A binder to this site had to meet three kinds of chemistry at once: positively charged side chains, aromatic rings on a helix, and loop backbone with hydrogen bonds to satisfy. The target was a methylated-DNA-[protein]-cysteine S-methyltransferase DNA binding domain-containing protein from Gammaproteobacteria, and the binder was a nanobody. All structures and binding changes here came from computer prediction, with nothing measured at the bench.

Target sequence: MATNESECKQAILACLASIPSGQVCSYGKIASLAGHPGKARYVAYILKQLPKDSRIPWHRIINAQGKCSFPIGSDKFLEQTSLLETEGVPMPLSSTSMCQYLWLG

Starting nanobody: QVQLQESGGGLVQAGGSLRLSCAVSGSSVSNYDMDWYRQAPGKQRELVASLIGFGVTKYADSVKGRFTITRDNAKNTVYLQMNSLKPEDTAVYYCHAERDGDDVFRPPKKYWGQGTQVTVSS

Here is the predicted structure of the unmutated complex.
């Protein structure tokens, strides 16, 4: 029997997979789009549990301040910024430019 | 209005145990990610344990294996079971509830309890 958590995880994964190349979305917005507002930290948990070969576009997720969640200069920070720049998203995002890259579902 | 009330602190001998409670009123505890923080005199407040989503738990390295965070939705209460206590665990312990906003640049809603003192004597 599918549980509330199983339904939530699948909805979150579907939303994550839907973020278009060249756009970004926040953890909180993904949770809301999946029908589970307020579960931003759970979205982060799901992203952390992805297998290494996952095709989920984790690099398109930003925090509530519109920033990469990884420490500046870390391996993950550099990977995320490189992937986004390849997709045409300027890094770092400014508060003035961010709106044109936000995916709203 | 969401309010958090901690209880269960006190004086305990090293190696002993305590269970802290955080009663939530004004909203369901299941609407929030729940955390325990602690602050020793002269130190910054530090995260001790988190319970997010449907029961995912995380712990500071200094307490792993000794502390357990749990939630009882029927009692609208979060607990911190603290075993094998050390003098270094002496601090004021705070319950914290957080619910992130849906949109970028919307700050999360955060609520703090007033704290409960835990003192571990050698």
């Amino acid at each position: 029997m599918a549980t509330n958590e199983s339904e939530c995880k699948q909805a979150i994964l579907a939303c994550l997979a839907s973020i278009p190349s060249g756009q970004v979305c926040s953890y909180g917005k993904i949770a809301s789009l999946a029908g589970h507002p307020g579960k931003a930290r759970y979205v982060a948990y799901i992203l952390k549990q992805l297998p290494k070969d996952s095709r989920i576009p984790w690099h398109r997720i930003i925090n509530a301040q519109g920033k990469c969640s990884f420490p500046i200069g870390s391996d993950k920070f550099l990977e995320q910024t490189s992937l986004l720049e390849t997709e045409g998203v300027p890094m770092p995002l400014s508060s003035t430019s961010m709106c044109q890259y936000l995916w709203l579902g | 209005q969401v309010q958090l009330q901690e209880s269960g602190g006190g004086l305990v001998q090293a190696g002993g145990s305590l269970r802290l409670s955080c009663a939530v009123s004004g909203s369901s505890v299941s609407n929030y990610d729940m955390d325990w923080y602690r602050q020793a005199p002269g130190k910054q407040r530090e995260l001790v344990a988190s319970l997010i989503g449907f029961g995912v738990t995380k712990y500071a390295d200094s307490v792993k294996g000794r502390f357990t965070i749990t939630r009882d939705n029927a009692k609208n209460t979060v607990y911190l079971q603290m075993n094998s206590l050390k003098p270094e665990d002496t601090a004021v312990y705070y319950c914290h509830a957080e619910r992130d906003g849906d949109d970028v640049f919307r700050p999360p809603k955060k609520y703090w309890g007033q704290g409960t003192q835990v003192t571990v004597s050698s």

Numbering runs sequentially along each chain, not by an antibody scheme. Substituted residues are always the nanobody's, and the residues they touched are the target's. Each step was compared with the parent sequence, the best design up to that point.

## Step 1: All three loops

Four substitutions came together: N to S at position 31 (CDR1), F to T at 54 (CDR2), V to P at 104 and F to P at 105 (both CDR3). F54 had rested against target N4, E5, C8, K39 and Y42, while F105 had bonded to the A64 backbone and touched Q65 and M98. The other two contributed little contact.

Predicted binding was greatly reduced, and the model could not place the variant reliably. Proline lacks a backbone NH and may have disrupted the bond to A64.

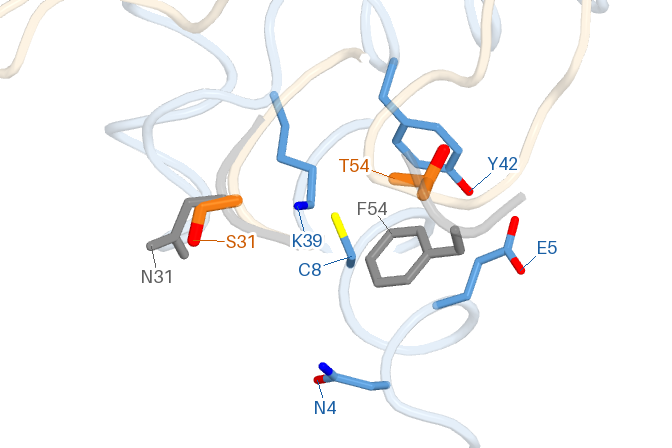
F to T at 54 and N to S at 31, overlaid on the parent's pose near target K39 and Y42, with old side chains gray, new ones orange and target residues blue. In every panel, a dashed line is a polar contact in that particular model; the discussion ignores those that don't recur across predictions.

## Step 2: Positions 54 and 102

F to P at position 54 replaced the ring beside target Y42. D to T at 102 changed a CDR3 residue that had touched S32 and bonded to the K29 backbone.

The variant was a far poorer predicted binder, with no dependable placement. Either substitution could have been responsible.

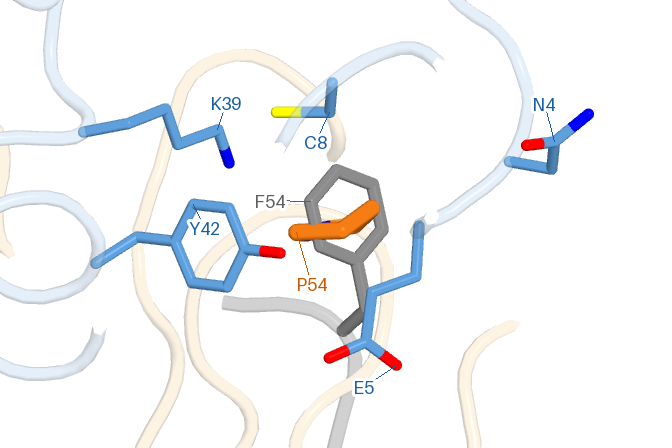
F to P at 54, beside target E5, C8 and Y42.

## Step 3: Around the arginine

D to G at position 35 and S to Y at 50 altered two partners of target R41, which had offered it a salt bridge and a hydrogen bond, respectively.

The pair was expected to hurt badly, and its binding mode was unresolved. Losing a countercharge while adding bulk probably suited the arginine poorly.

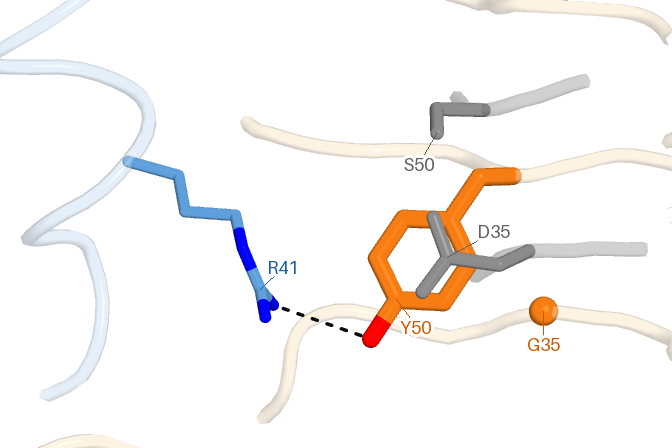
S to Y at 50 and D to G at 35, around target R41.

## Step 4: Positions 54, 98 and 100

F to P at position 54 returned, with E to W at 98 and D to A at 100 in CDR3. F54 had lain beside target Y42, E98 had grazed R41, and D100 had touched A40.

Predicted binding was improved, and this became the parent sequence. P54 retained contact with E5, C8 and Y42. W98 lay against R41, plausibly a cation–π interaction, and A100 touched G38 and A40 while bonding to the G38 backbone. Target K39 gained hydrogen bonds involving the backbone at nanobody S30 and Y32, plus a salt bridge to D33. Nanobody K58 no longer sat near the like-charged target K48, though F105 lost A64 and Q65. The fit around K39 and R41 likely explained the gain, but no substitution was isolated.

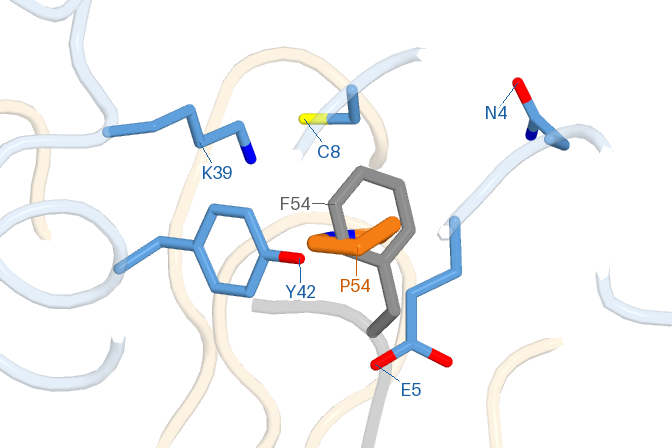
F to P at 54, among target N4, E5, C8, K39 and Y42.

## Step 5: Positions 58 and 102

K to L at position 58 changed a residue lying against target Y45, and D to T at 102 changed one touching S32.

These were predicted to diminish binding sharply, leaving the complex uncertain. T102 had also appeared in step 2, which made it the likelier culprit, perhaps because its branched side chain strained the loop.

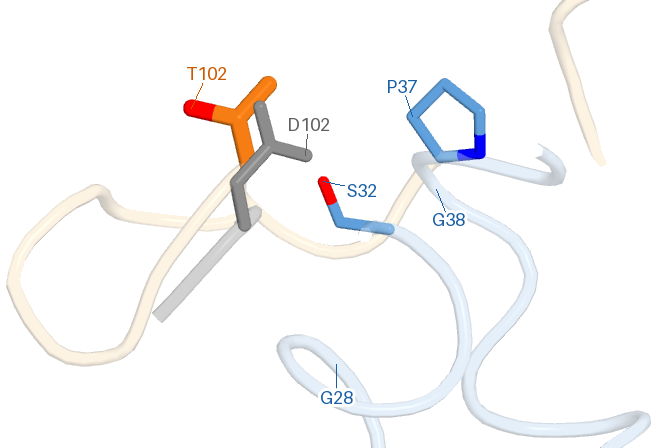
D to T at 102, overlaid on the parent's pose near target G28 and S32.

## Step 6: Position 35 and CDR2

The substitutions were D to G at position 35, S to A at 50, I to Y at 52 and P to Y at 54. D35 had paired with target R41, I52 had pressed against it and S50 had brushed it; P54 had touched E5, C8 and Y42.

The result was far inferior by the score and had no reliable pose. R41 again lost an acid, and two tyrosines may have crowded the helices.

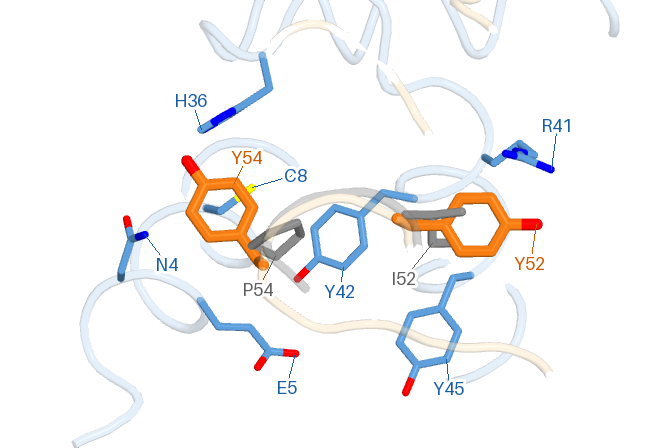
P to Y at 54 and I to Y at 52, overlaid on the parent's pose near target C8, R41 and Y42.

## Step 7: Positions 33 and 56

D to N at position 33 neutralized the acid bridging target K39 and R41. V to I at 56 enlarged a residue resting on Y42 and Y45.

Although the shapes changed little, predicted binding fell steeply and the placement became doubtful. Asparagine cannot form salt bridges, the likeliest cause, though isoleucine was not tested alone.

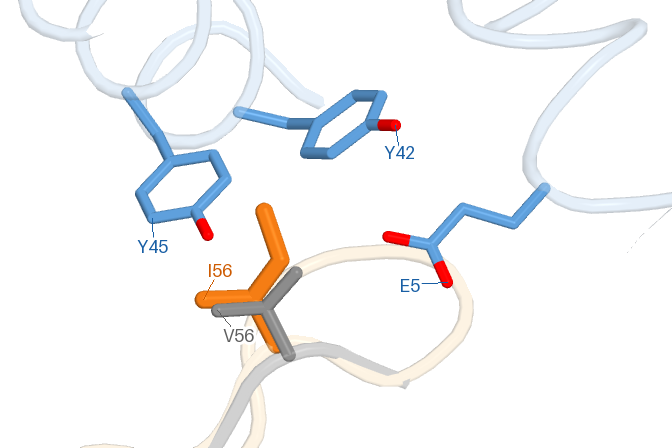
V to I at 56, overlaid on the parent's pose near target Y42 and Y45.

## Step 8: Positions 31, 53 and 99

N to S at position 31 and G to P at 53 altered residues that skimmed target K39. R to T at 99 shortened one that had bonded to the P37 backbone and touched G38.

A much poorer predicted binder resulted, without a settled pose. Threonine probably could not reach P37, and proline may have distorted CDR2.

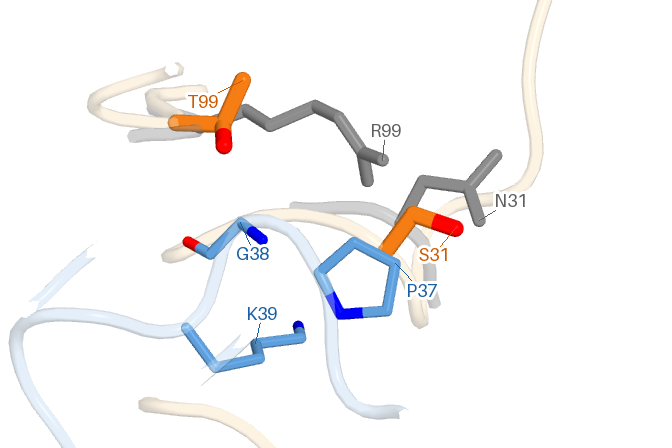
R to T at 99 and N to S at 31, overlaid on the parent's pose near target P37, G38 and K39.

## Step 9: Positions 32, 54, 58 and 102

This step combined Y to E at position 32, P to M at 54, K to W at 58 and D to W at 102. Y32 had made a backbone bond to target K39, while the others had touched Y42, Y45 and S32, respectively.

The set was expected to hurt greatly, and no trustworthy complex emerged. Three larger side chains may have overfilled the interface.

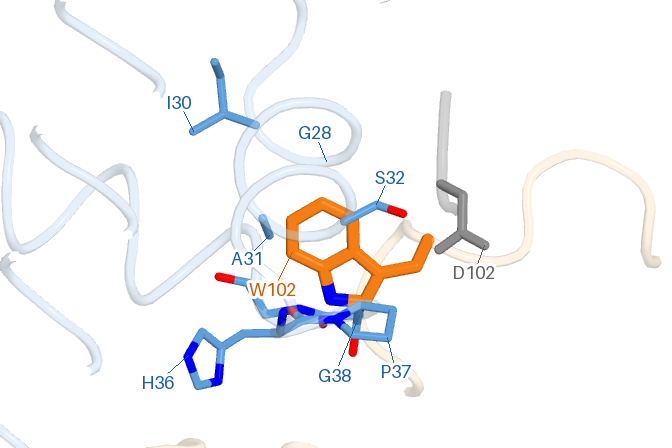
D to W at 102, overlaid on the parent's pose near target G28, S32 and P37.

## Step 10: Positions 54 and 101

P to I at position 54 changed the contact with target E5, C8 and Y42. G to L at 101 added a side chain where CDR3 had just reached G28.

Predicted binding was much reduced, with the pose undetermined. The loop may have needed glycine's small size or flexibility.

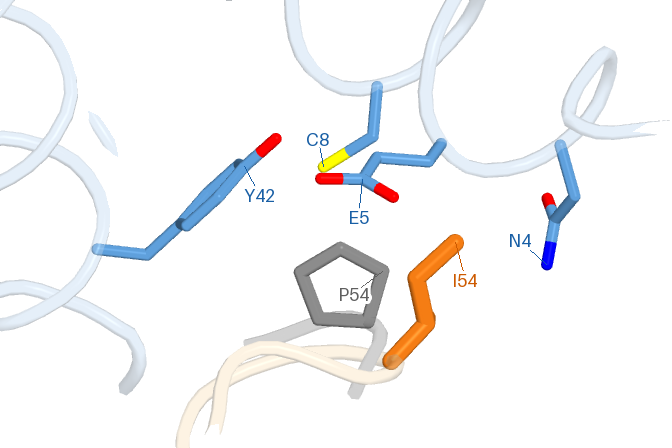
P to I at 54, overlaid on the parent's pose near target E5, C8 and Y42.

## Step 11: Positions 31, 53, 101 and 102

N to D at position 31 and G to R at 53 put charges at sites grazing target K39. G to I at 101 and D to L at 102 put hydrocarbon beside G28 and S32.

By the score, the variant was far inferior, and it could not be positioned with confidence. Arginine may have repelled K39, or the added bulk may have displaced CDR3.

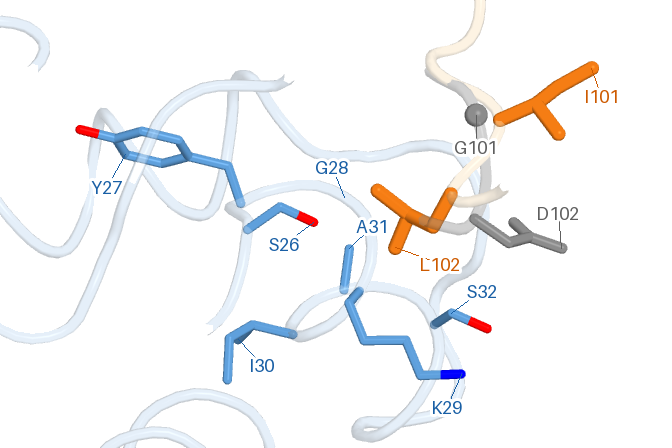
D to L at 102 and G to I at 101, overlaid on the parent's pose near target G28, K29 and S32.

## Step 12: Positions 33 and 101

D to Y at position 33 replaced the acid shared by target K39 and R41, and G to T at 101 enlarged the residue near G28.

Together they were predicted to diminish binding severely, with no firm pose. Both the lost charge and the lost glycine echoed earlier steps.

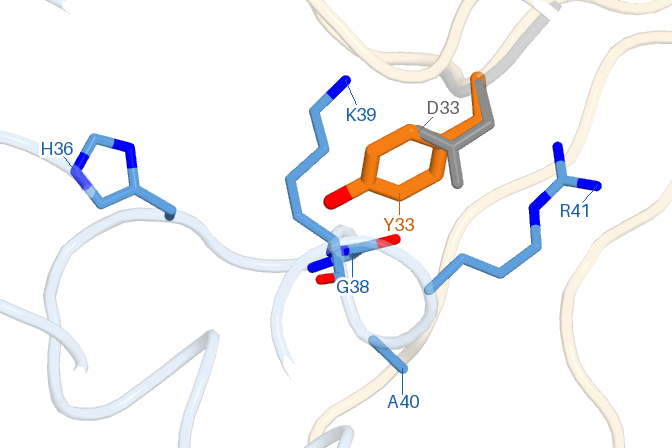
D to Y at 33, overlaid on the parent's pose near target K39 and R41.

## Step 13: Positions 35, 50 and 102

D to V at position 35 and S to A at 50 changed a salt bridge and a light contact with target R41. D to E at 102 lengthened the acid beside S32.

This was a far poorer predicted binder of uncertain orientation. Position 102 kept its charge, so suspicion fell first on the missing D35 salt bridge.

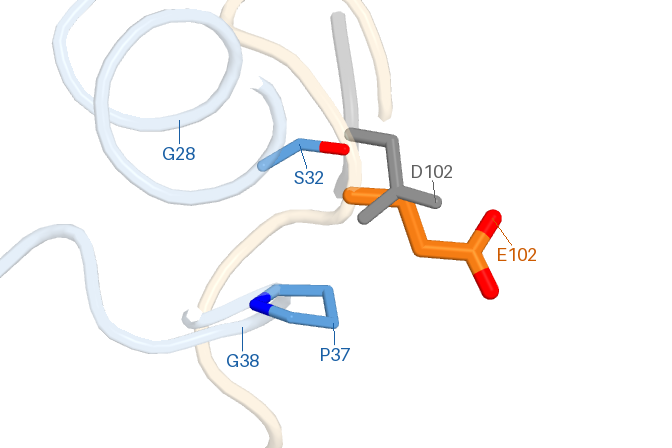
D to E at 102, overlaid on the parent's pose near target G28 and S32.

## Step 14: Positions 31 and 105

N to T at position 31 altered a glancing contact with target K39. F to L at 105 replaced a ring that by then rested on target C99 and L102.

The pair was predicted to boost binding and was carried forward. L105 regained the A64 backbone bond and the Q65 contact, nanobody V104 settled against target L102, and T31 brushed P37 and K39. A reseated CDR3 was a plausible reason.

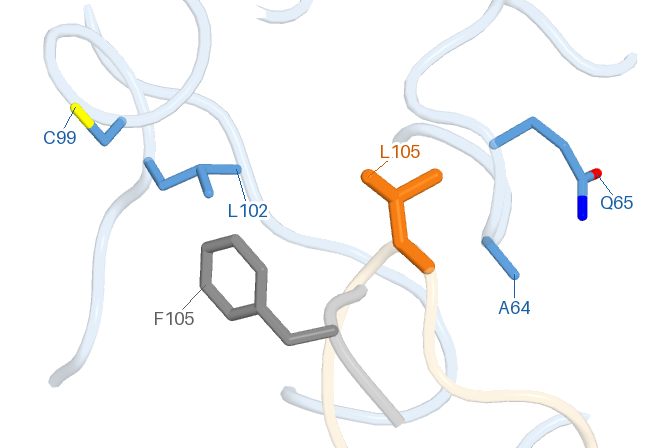
F to L at 105, near target A64, Q65, C99 and L102.

## Step 15: Position 58 and CDR3

The substitutions were K to L at position 58, D to Q at 103, L to F at 105 and R to E at 106. K58 had leaned on target Y45, D103 had grazed S26, L105 had held A64 and Q65, and R106 had no lasting partner.

Superior by the score, this variant became the parent sequence. F105 kept both contacts and added M98, which nanobody V104 gave up, while D102 recovered its backbone bond to K29. L58 only skimmed Y45, Q103 brushed K29, and E106 had no steady contact. Shedding positive charge may have suited this basic site. The acceptance of L58 also strengthened the case against T102 in step 5.

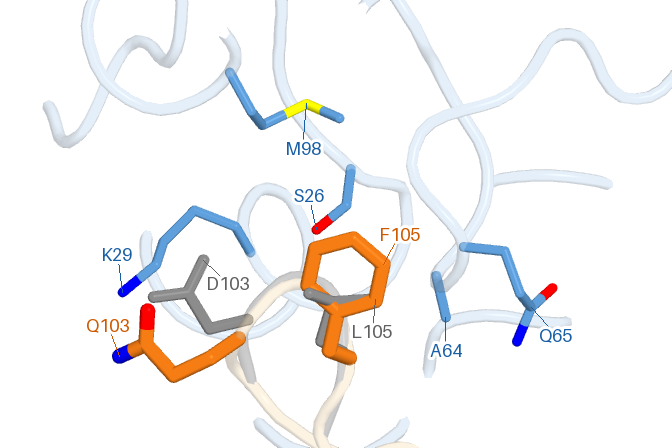
L to F at 105 and D to Q at 103, near target K29, A64, Q65 and M98.

## Step 16: Positions 52, 58 and 102

I to R at position 52 and L to F at 58 changed residues next to target R41 and Y45, respectively. D to P at 102 changed the one bonded to the K29 backbone.

Predicted binding dropped heavily, and the pose was unreliable. R52 could have repelled R41, and proline could have broken the backbone pairing.

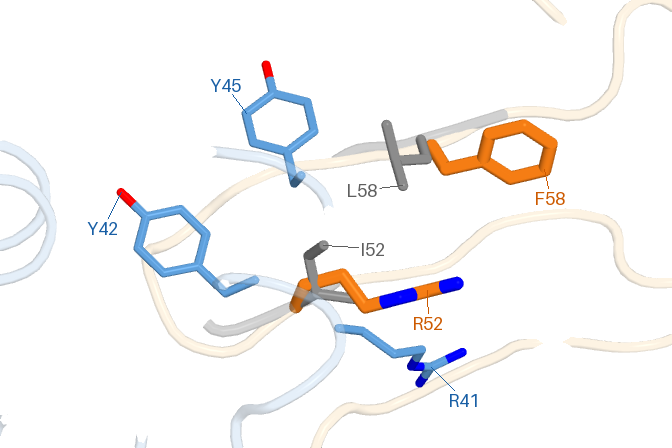
I to R at 52 and L to F at 58, overlaid on the parent's pose near target R41, Y42 and Y45.

## Step 17: CDR1 and CDR3

Y to E at position 32 and D to R at 33 altered partners of target K39, with D33 also holding R41. R to T at 99 and F to V at 105 altered the residues bonded to P37 and A64.

These were expected to hurt substantially, and no convincing complex formed in the model. Reversing the charge between K39 and R41 was the most evident liability.

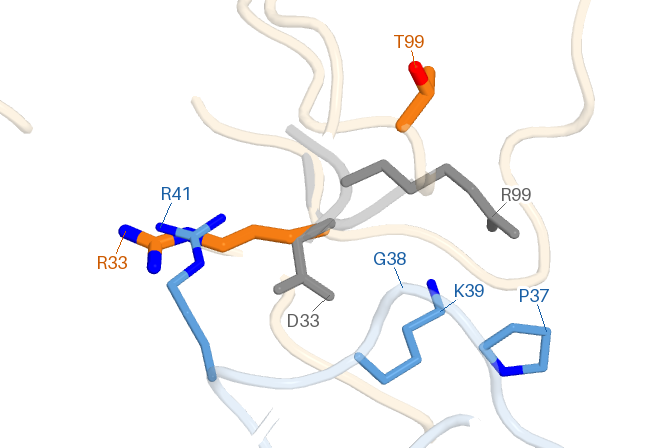
D to R at 33 and R to T at 99, overlaid on the parent's pose near target P37, K39 and R41.

## What the predictions favored

The best design came from step 15. It had a confidently modelled interface and was a far better predicted binder than the start, from which it differed by T31, P54, L58, W98, A100, Q103 and E106.

Final nanobody: QVQLQESGGGLVQAGGSLRLSCAVSGSSVSTYDMDWYRQAPGKQRELVASLIGPGVTLYADSVKGRFTITRDNAKNTVYLQMNSLKPEDTAVYYCHAWRAGDQVFEPPKKYWGQGTQVTVSS

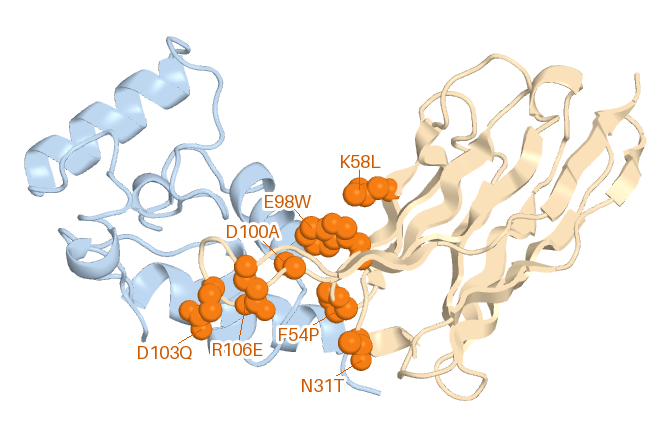
The final complex, with the target pale blue, the nanobody pale orange and side chains that differ from the start as orange spheres.

Because substitutions always came in groups, individual preferences remained inferences. The predictions favored acids at nanobody positions 33 and 35 to meet target K39 and R41, with I52 and aromatic W98 flanking the arginine. Compact, nonpolar P54 and V56 suited the helical surface around Y42.

Backbone bonds held much of the rest. Nanobody S30 and Y32 engaged target K39, R99 reached P37, small A100 paired with G38, D102 with K29, and hydrophobic F or L at 105 with A64.

The predictions argued against removing either CDR1 acid, placing positive charge at 33, 52 or 53, shortening R99, enlarging G101 or replacing D102. Every variant with such a change was a far poorer predicted binder.